The target is a phage tail protein from Pseudomonas, possibly a single domain of it.

Target sequence: MDVKALRVAAITLREKLEIYKRCDPDASILFLQLEGLLSRAEQGQITEMVEPRDIPGYKLFTETRLQSYKDLEAAYTDFYMELIEGRETEAYKMLAAKMAKG

The binder is a nanobody, starting as: QVQLQESGGGLVQPGGSLRLSCAASGFELEYYAMYWVRQAPEKGLEWVSVIIPPIGITYYADSVKGRFTVSRDNAKNTLYLQMNSLKPEDAAQYYCAKEERISGGRYKLVRGQGTQVTVSS

Backbone model:
Amino acid sequence: MDVKALRVAAITLREKLEIYKRCDPDASILFLQLEGLLSRAEQGQITEMVEPRDIPGYKLFTETRLQSYKDLEAAYTDFYMELIEGRETEAYKMLAAKMAKG
Amino acid sequence: QVQLQESGGGLVQPGGSLRLSCAASGFELEYYAMYWVRQAPEKGLEWVSVIIPPIGITYYADSVKGRFTVSRDNAKNTLYLQMNSLKPEDAAQYYCAKEERISGGRYKLVRGQGTQVTVSS
């Protein structure tokens, strides 16, 4: 687990959630689902991979307007990929390469 | 146990279309990065596309971008590759694949038996 990178991703996602929860109640629900996991990540308490099915929030993105907020979507995806230790996968490398070419 | 089964390959003329399917079992594909890769006789293994969890952001190799579309049906636990405007250079054995985490932050590639795509006039 890259605890430092995970902490940065958690801080970024929290910042986006704090903005969106002021105007979208589904963002408040997502924040409540994630708050414990965000806090543990920010405190360096997550040192092993989290199983994908144990990461909340995915269905809320697909069932609501949250997926239309592209910066929130990107922050959630980055946090998810750090939690599953996805940095070393080809999927992450492809995502990172696309962002660098932008 | 993780299993992947590709289907939908065949013979098609240049400019034609095929839709490949990949039936997954032993895991829920929506939670993992899922890949299409291909192997032509003299080229080795080539990455084609990926769908990134959990939301489903997609990426494509430059050689297929704009012609191929990866998608998934999570209710059927199935990955798809829609291939349009096929060219002779697309002829290959096509595999769907999943990276599976092993110890030490390392990954191995799990794939099916593949399905053959042949493009000829």

The site is mostly helical. It includes the target's aromatic Tyr58, Phe61, Tyr76 and Tyr80, an acidic stretch from Glu85 to Glu90, and the nonpolar Ala91, Met94 and Leu95.

Every structure and binding outcome here comes from computation rather than experiment. Numbering is sequential along each chain, without an antibody scheme. Swapped residues always belong to the binder, and each step is compared with the incumbent, the best design so far.

## Step 1: Positions 28, 32, 99

Problem: What follows from swapping glutamate 28 to arginine, tyrosine 32 to phenylalanine and glutamate 99 to lysine? Glu28 grazes target Arg53, Tyr32 rests on target Pro52, and Glu99 contacts target Thr89 and Glu90, hydrogen-bonding to the latter's backbone.

Solution: Predicted affinity decreases, so the starting design stays. No reliable pose emerges. Lysine cannot accept a backbone hydrogen bond, but no swap can be blamed individually.

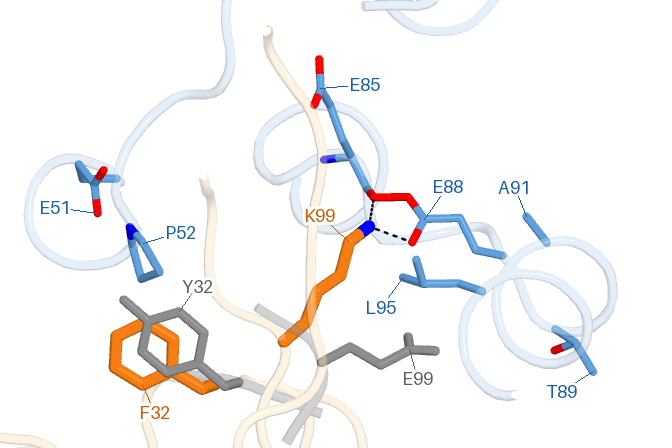
Glutamate 99 to lysine and tyrosine 32 to phenylalanine near target Pro52 and Thr89, with old side chains gray, new ones orange and target residues blue. These views use one predicted model apiece and draw its polar contacts as dashes; a bond that most other predictions lack is treated as absent in the text.

## Step 2: Positions 35, 50, 55

Problem: What about tyrosine 35 to methionine, valine 50 to leucine and isoleucine 55 to valine? Tyr35 touches target Ala91, Val50 has no regular partner, and Ile55 meets target Phe61, Glu73 and Tyr76.

Solution: Predicted affinity is essentially unchanged, and the incumbent stays. Met35 keeps target Ala91, Leu50 reaches target Tyr92, and Val55 loses target Tyr76. Gains and losses may cancel.

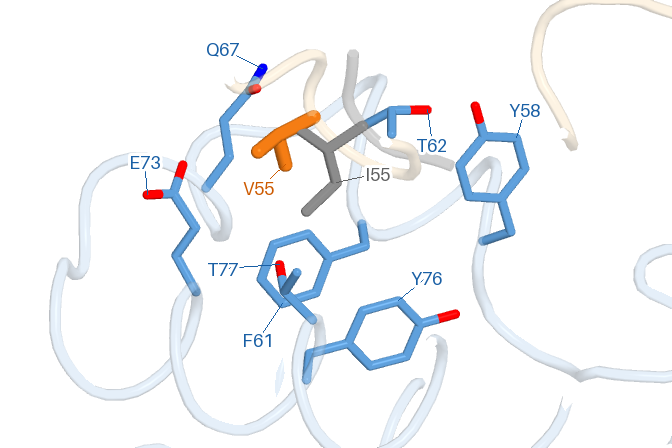
Isoleucine 55 to valine near target Phe61, Glu73 and Tyr76.

## Step 3: Position 54

Problem: Binder Pro54 nestles against target Tyr58, Tyr76 and Tyr80. How does swapping proline 54 to tyrosine fare?

Solution: The variant is less likely to bind, by the model, and is dropped. Its placement is uncertain; perhaps the large ring crowds the target's tyrosines.

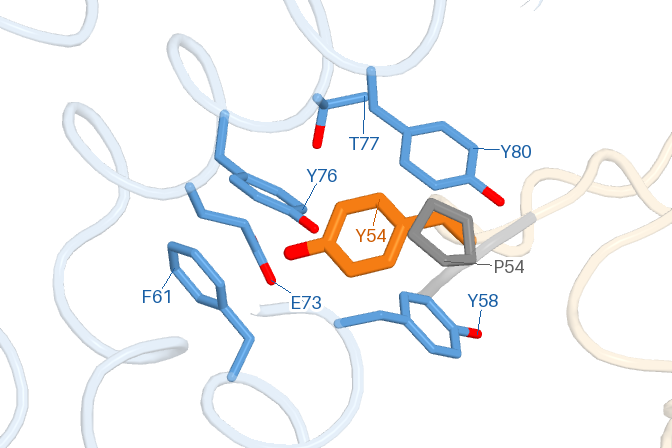
Proline 54 to tyrosine near target Tyr58, Tyr76 and Tyr80.

## Step 4: Position 55

Problem: Binder Ile55 lies against target Phe61, Glu73 and Tyr76. What does isoleucine 55 to aspartate do?

Solution: The swap is predicted to weaken binding and is discarded. There is no dependable pose, but a negative charge probably suits neither the aromatic rings nor the glutamate.

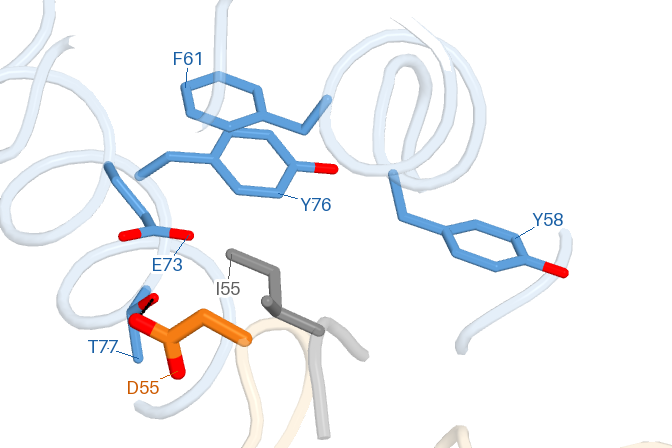
Isoleucine 55 to aspartate near target Phe61 and Glu73.

## Step 5: Position 31

Problem: Binder Tyr31 touches target Pro52 and Tyr58, and its backbone hydrogen-bonds to target Tyr80. What comes of tyrosine 31 to asparagine?

Solution: Predicted affinity decreases, so tyrosine stays. The complex cannot be modelled confidently; a small polar amide may cover those rings poorly.

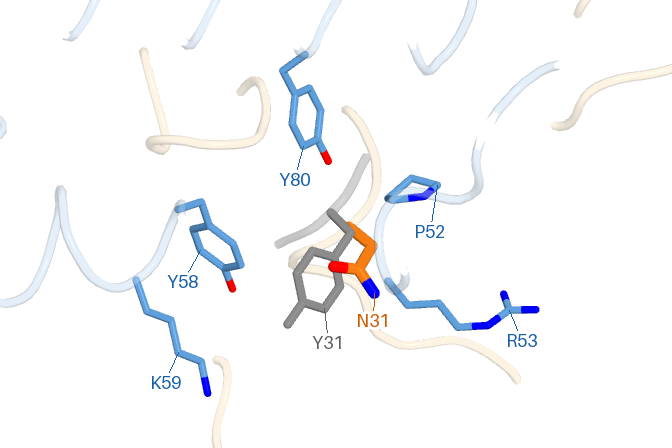
Tyrosine 31 to asparagine near target Pro52 and Tyr58.

## Step 6: Position 109

Problem: Binder Leu109, in CDR3, makes no lasting target contact. What should we expect from leucine 109 to serine?

Solution: The swap is predicted to strengthen binding and joins the incumbent. Serine finds no partner either, and binder Glu30 stops packing against target Tyr58. The contacts do not explain the gain.

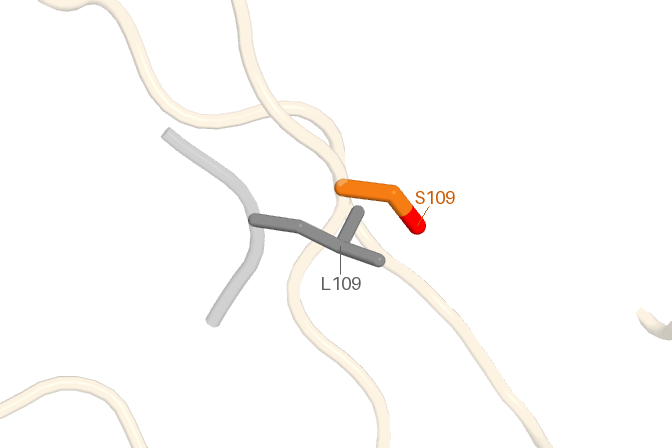
Leucine 109 to serine, with no target residue near enough to draw.

## Step 7: Positions 33, 55, 103

Problem: How do alanine 33 to leucine, isoleucine 55 to leucine and serine 103 to glycine fare together? Ala33 brushes target Ala91, Ile55 meets target Phe61, Gln67, Glu73 and Tyr76, and Ser103 lacks a steady partner.

Solution: Predicted affinity increases, and all three carry forward. Leu33 spans target Met81 and Ala91, while Leu55 adds target Tyr58 and a backbone hydrogen bond to target Gln67. Gly103 remains unengaged. Fuller nonpolar packing probably helps, though this step cannot divide the credit.

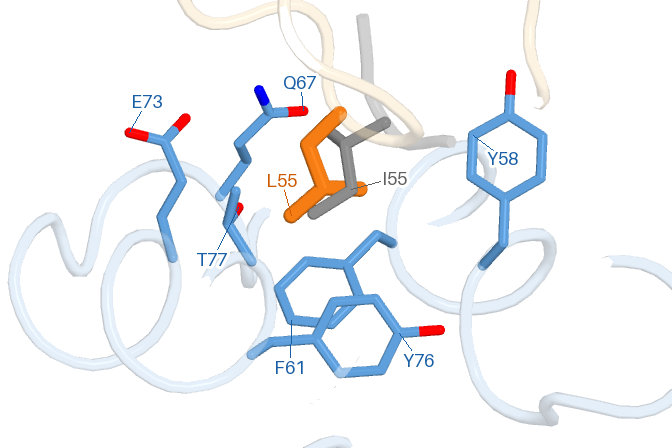
Isoleucine 55 to leucine near target Tyr58, Phe61 and Gln67.

## Step 8: Position 53

Problem: Binder Pro53, in CDR2, rests on target Tyr80 and Met81. What happens with proline 53 to glycine?

Solution: By the model, this design is less likely to bind, so proline stays. Gly53 only skims target Tyr80, and binder Pro54 loses target Tyr76. Proline likely supplies both surface and loop stiffness.

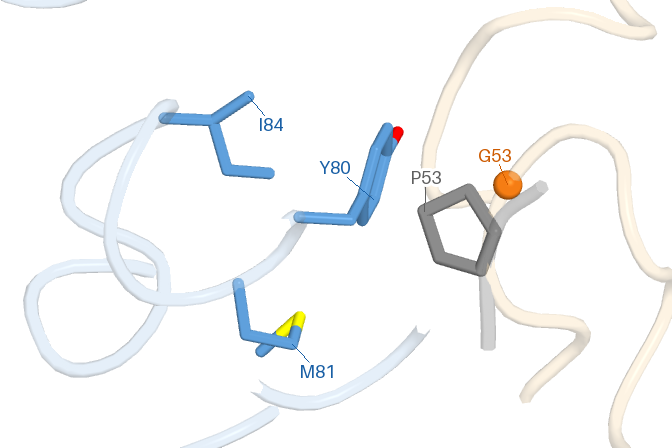
Proline 53 to glycine near target Tyr80 and Met81.

## Step 9: Position 31

Problem: Binder Tyr31 still covers target Pro52 and Tyr58. How does tyrosine 31 to valine compare?

Solution: Predicted affinity holds about level, and the incumbent remains. Valine keeps those contacts and the backbone bond to target Tyr80. Given asparagine's result, nonpolar character seems more important here than a ring.

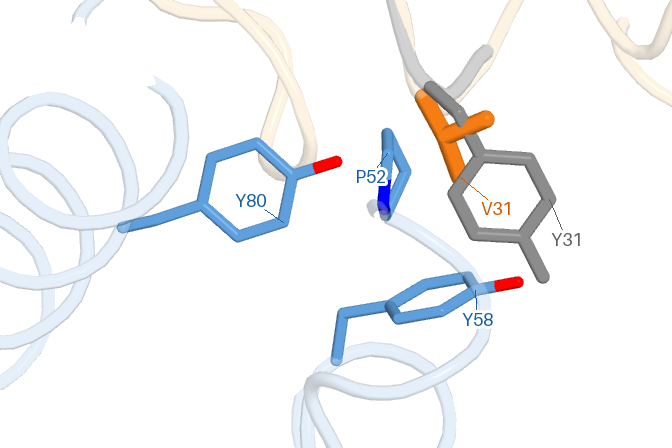
Tyrosine 31 to valine near target Pro52, Tyr58 and Tyr80.

## Step 10: Positions 28, 99, 101

Problem: What about glutamate 28 to aspartate, glutamate 99 to asparagine and arginine 101 to tyrosine? Glu28 and Arg101 form salt bridges with target Arg53 and Glu85 respectively, while Glu99 hydrogen-bonds to the target backbone at Glu90 and Ala91.

Solution: The set is predicted to weaken binding and is dropped. Asp28 disengages, Asn99 loses target Glu90, and Tyr101 hydrogen-bonds to target Glu85. The lost salt bridges may contribute, but the effects are entangled.

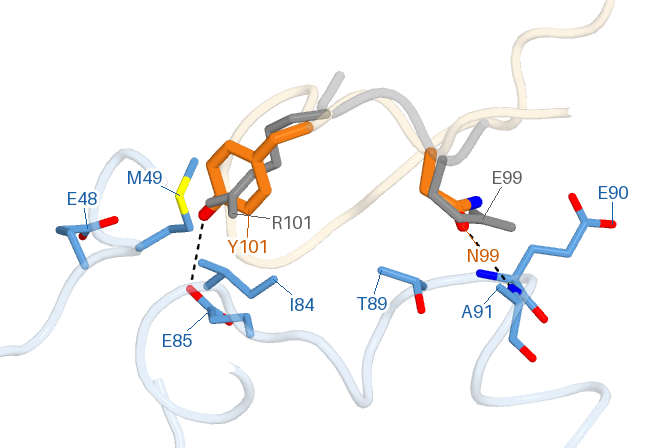
Glutamate 99 to asparagine and arginine 101 to tyrosine near target Glu85 and Glu90.

## Step 11: Position 52

Problem: Binder Ile52, in CDR2, leans on target Met81. What does isoleucine 52 to leucine do?

Solution: The variant is more likely to bind, by the model, and becomes the incumbent. Leu52 contacts target Thr77 instead, while binder Glu28 loses its salt bridge. Moving the side chain's branch may improve the fit against this helix.

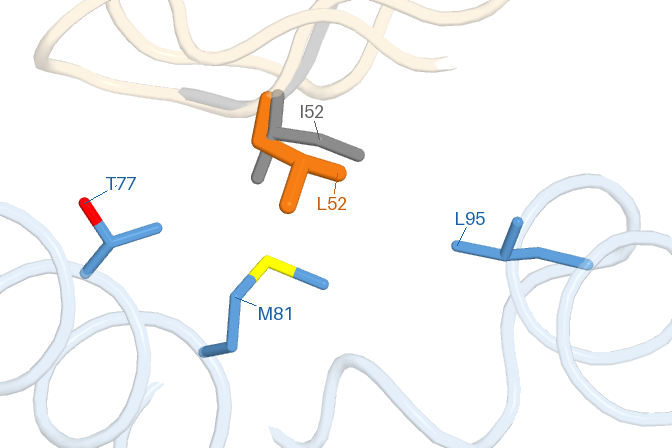
Isoleucine 52 to leucine near target Thr77 and Met81.

## Step 12: Position 99

Problem: Binder Glu99 touches target Thr89 and Glu90 and hydrogen-bonds to the target backbone at Glu90 and Ala91. What follows from glutamate 99 to aspartate?

Solution: Predicted affinity increases, and the swap is kept. Aspartate preserves those contacts, and binder Val50 now reaches target Leu95. The shorter acid may make the same bonds while giving up less flexibility.

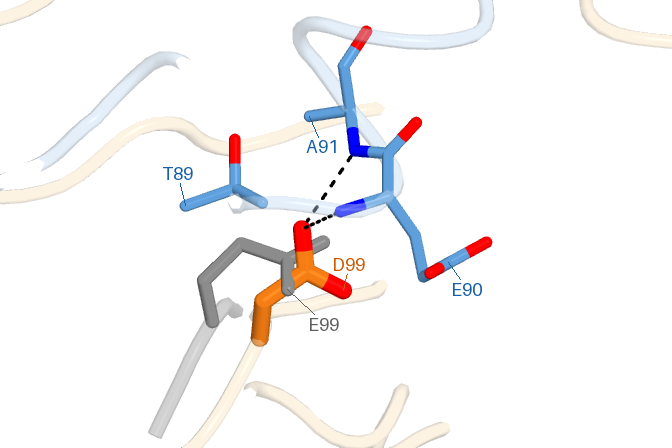
Glutamate 99 to aspartate near target Thr89, Glu90 and Ala91.

## Step 13: Position 55

Problem: Binder Leu55 sits among target Tyr58, Phe61, Glu73 and Tyr76. How does leucine 55 to asparagine fare?

Solution: Predicted affinity decreases sharply, so leucine stays. Asn55 loses target Tyr58 and Tyr76 and the backbone bond to target Gln67. Binder Leu52 and Ile57 also leave target Thr77. A polar amide apparently cannot anchor CDR2 in this aromatic patch.

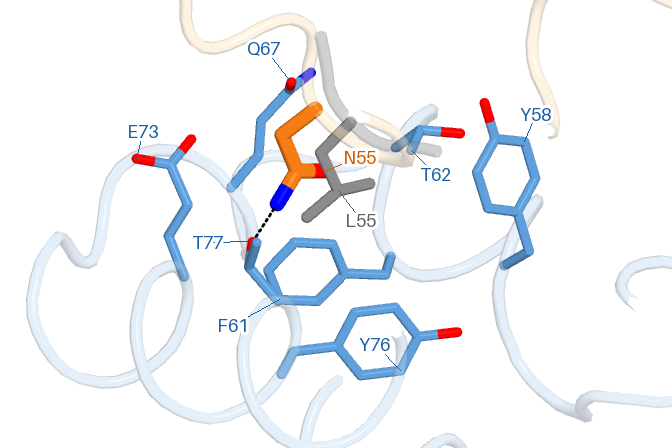
Leucine 55 to asparagine near target Tyr58, Phe61 and Tyr76.

## Step 14: Position 101

Problem: Binder Arg101 lies along target Met49 and forms a salt bridge with target Glu85. What does arginine 101 to tyrosine do alone?

Solution: It is predicted to weaken binding greatly and is rejected. Tyrosine still touches the methionine, but offers the glutamate only a hydrogen bond, suggesting that the positive charge matters.

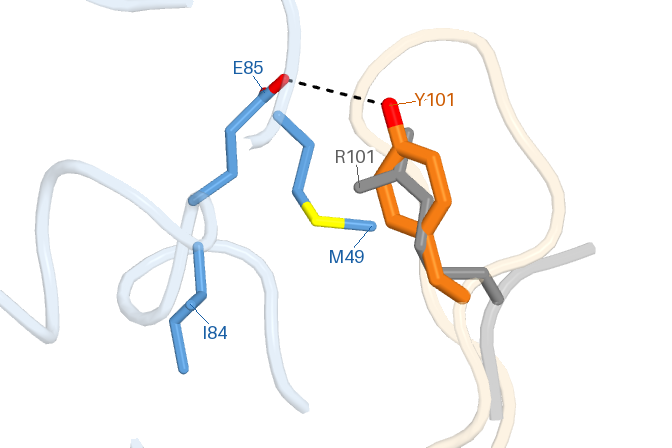
Arginine 101 to tyrosine near target Met49 and Glu85.

## Step 15: Positions 33, 53, 54

Problem: What comes of leucine 33 to lysine, proline 53 to glycine and proline 54 to valine? Leu33 touches target Met81, Ala91 and Tyr92, while the prolines cover target Tyr58, Tyr76, Tyr80 and Met81.

Solution: The design is far less likely to bind, by the model, and is discarded. No trustworthy pose results. A buried charge and a loosened loop are plausible causes, inseparable here.

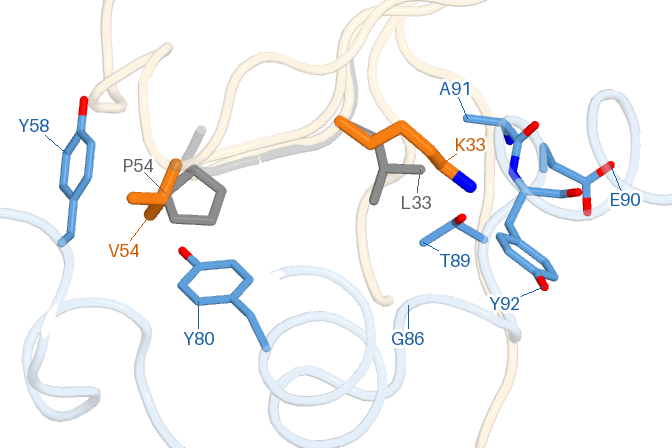
Leucine 33 to lysine and proline 54 to valine, overlaid on the incumbent's pose, near target Tyr80 and Ala91.

## Step 16: Positions 31, 54, 101

Problem: What about tyrosine 31 to valine, proline 54 to isoleucine and arginine 101 to tyrosine? Tyr31 meets target Pro52 and Tyr58, Pro54 the target's tyrosine cluster, and Arg101 target Met49 and Glu85.

Solution: Predicted affinity decreases steeply, and the incumbent stands. Val31 and Ile54 keep their partners, but Tyr101 loses target Glu85, and binder Leu55 loses target Tyr58 and Phe61. Step 14 suggests that removing arginine could suffice, leaving isoleucine's effect unclear.

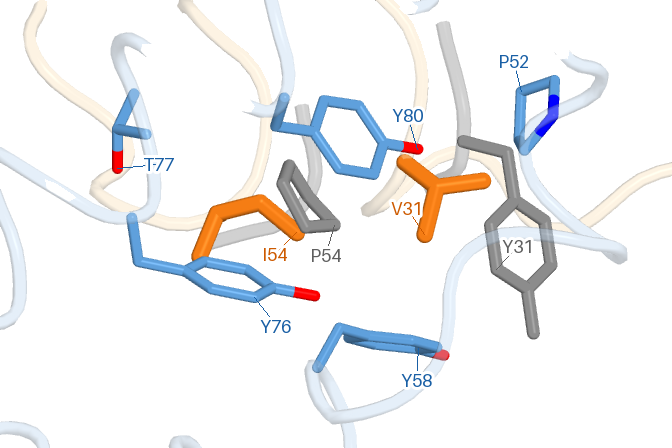
Tyrosine 31 to valine and proline 54 to isoleucine near target Pro52, Tyr58 and Tyr80.

## Step 17: Position 55

Problem: Binder Leu55 contacts target Tyr58, Phe61, Glu73 and Tyr76, and its backbone bonds to target Gln67. What happens with leucine 55 to isoleucine?

Solution: The swap is predicted to weaken binding greatly, so leucine remains. Isoleucine loses target Tyr58 and the backbone bond. As these side chains are isomers, shape probably decides, which supports a role for Leu55 in step 7.

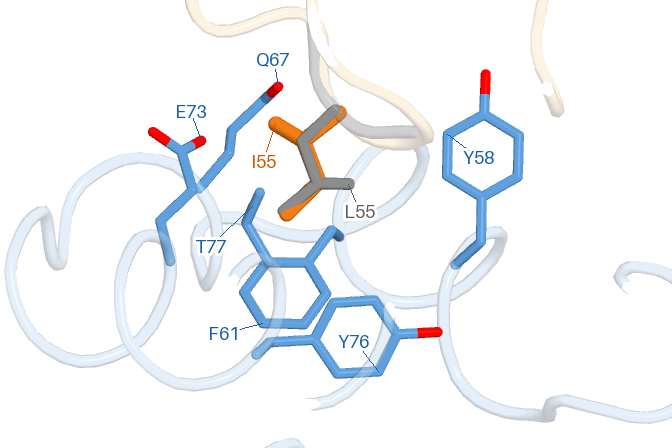
Leucine 55 to isoleucine near target Tyr58, Phe61 and Gln67.

## What the target wants

The best design comes from step 12, with predicted binding far stronger than at the start. It carries Leu33, Leu52, Leu55, Asp99, Gly103 and Ser109.

Final sequence: QVQLQESGGGLVQPGGSLRLSCAASGFELEYYLMYWVRQAPEKGLEWVSVILPPLGITYYADSVKGRFTVSRDNAKNTLYLQMNSLKPEDAAQYYCAKDERIGGGRYKSVRGQGTQVTVSS

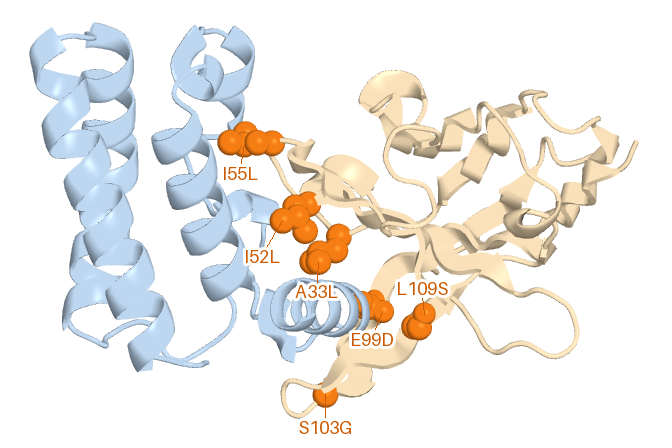
The final complex, with the target pale blue, the binder pale orange and side chains that differ from the start as orange spheres.

The predictions favor a precisely shaped, nonpolar CDR2: Leu52 against target Thr77, then Pro53, Pro54 and Leu55 against the target's aromatic rings. In CDR1, they accept tyrosine or valine at 31 and accommodate Leu33, which is never tested alone. In CDR3, they favor a short acid at 99 for the target backbone at Glu90 and Ala91, and arginine at 101 for target Glu85. Binder Ser109 is favored for unexplained reasons. The modelled framework also participates, with Trp47 against target Met94, Leu95 and Lys98, and Asp62 paired with that lysine.

The predictions argue against asparagine at binder position 31, glycine at 53, tyrosine at 54 or 101, and aspartate or asparagine at 55, where even isoleucine falls well short of leucine.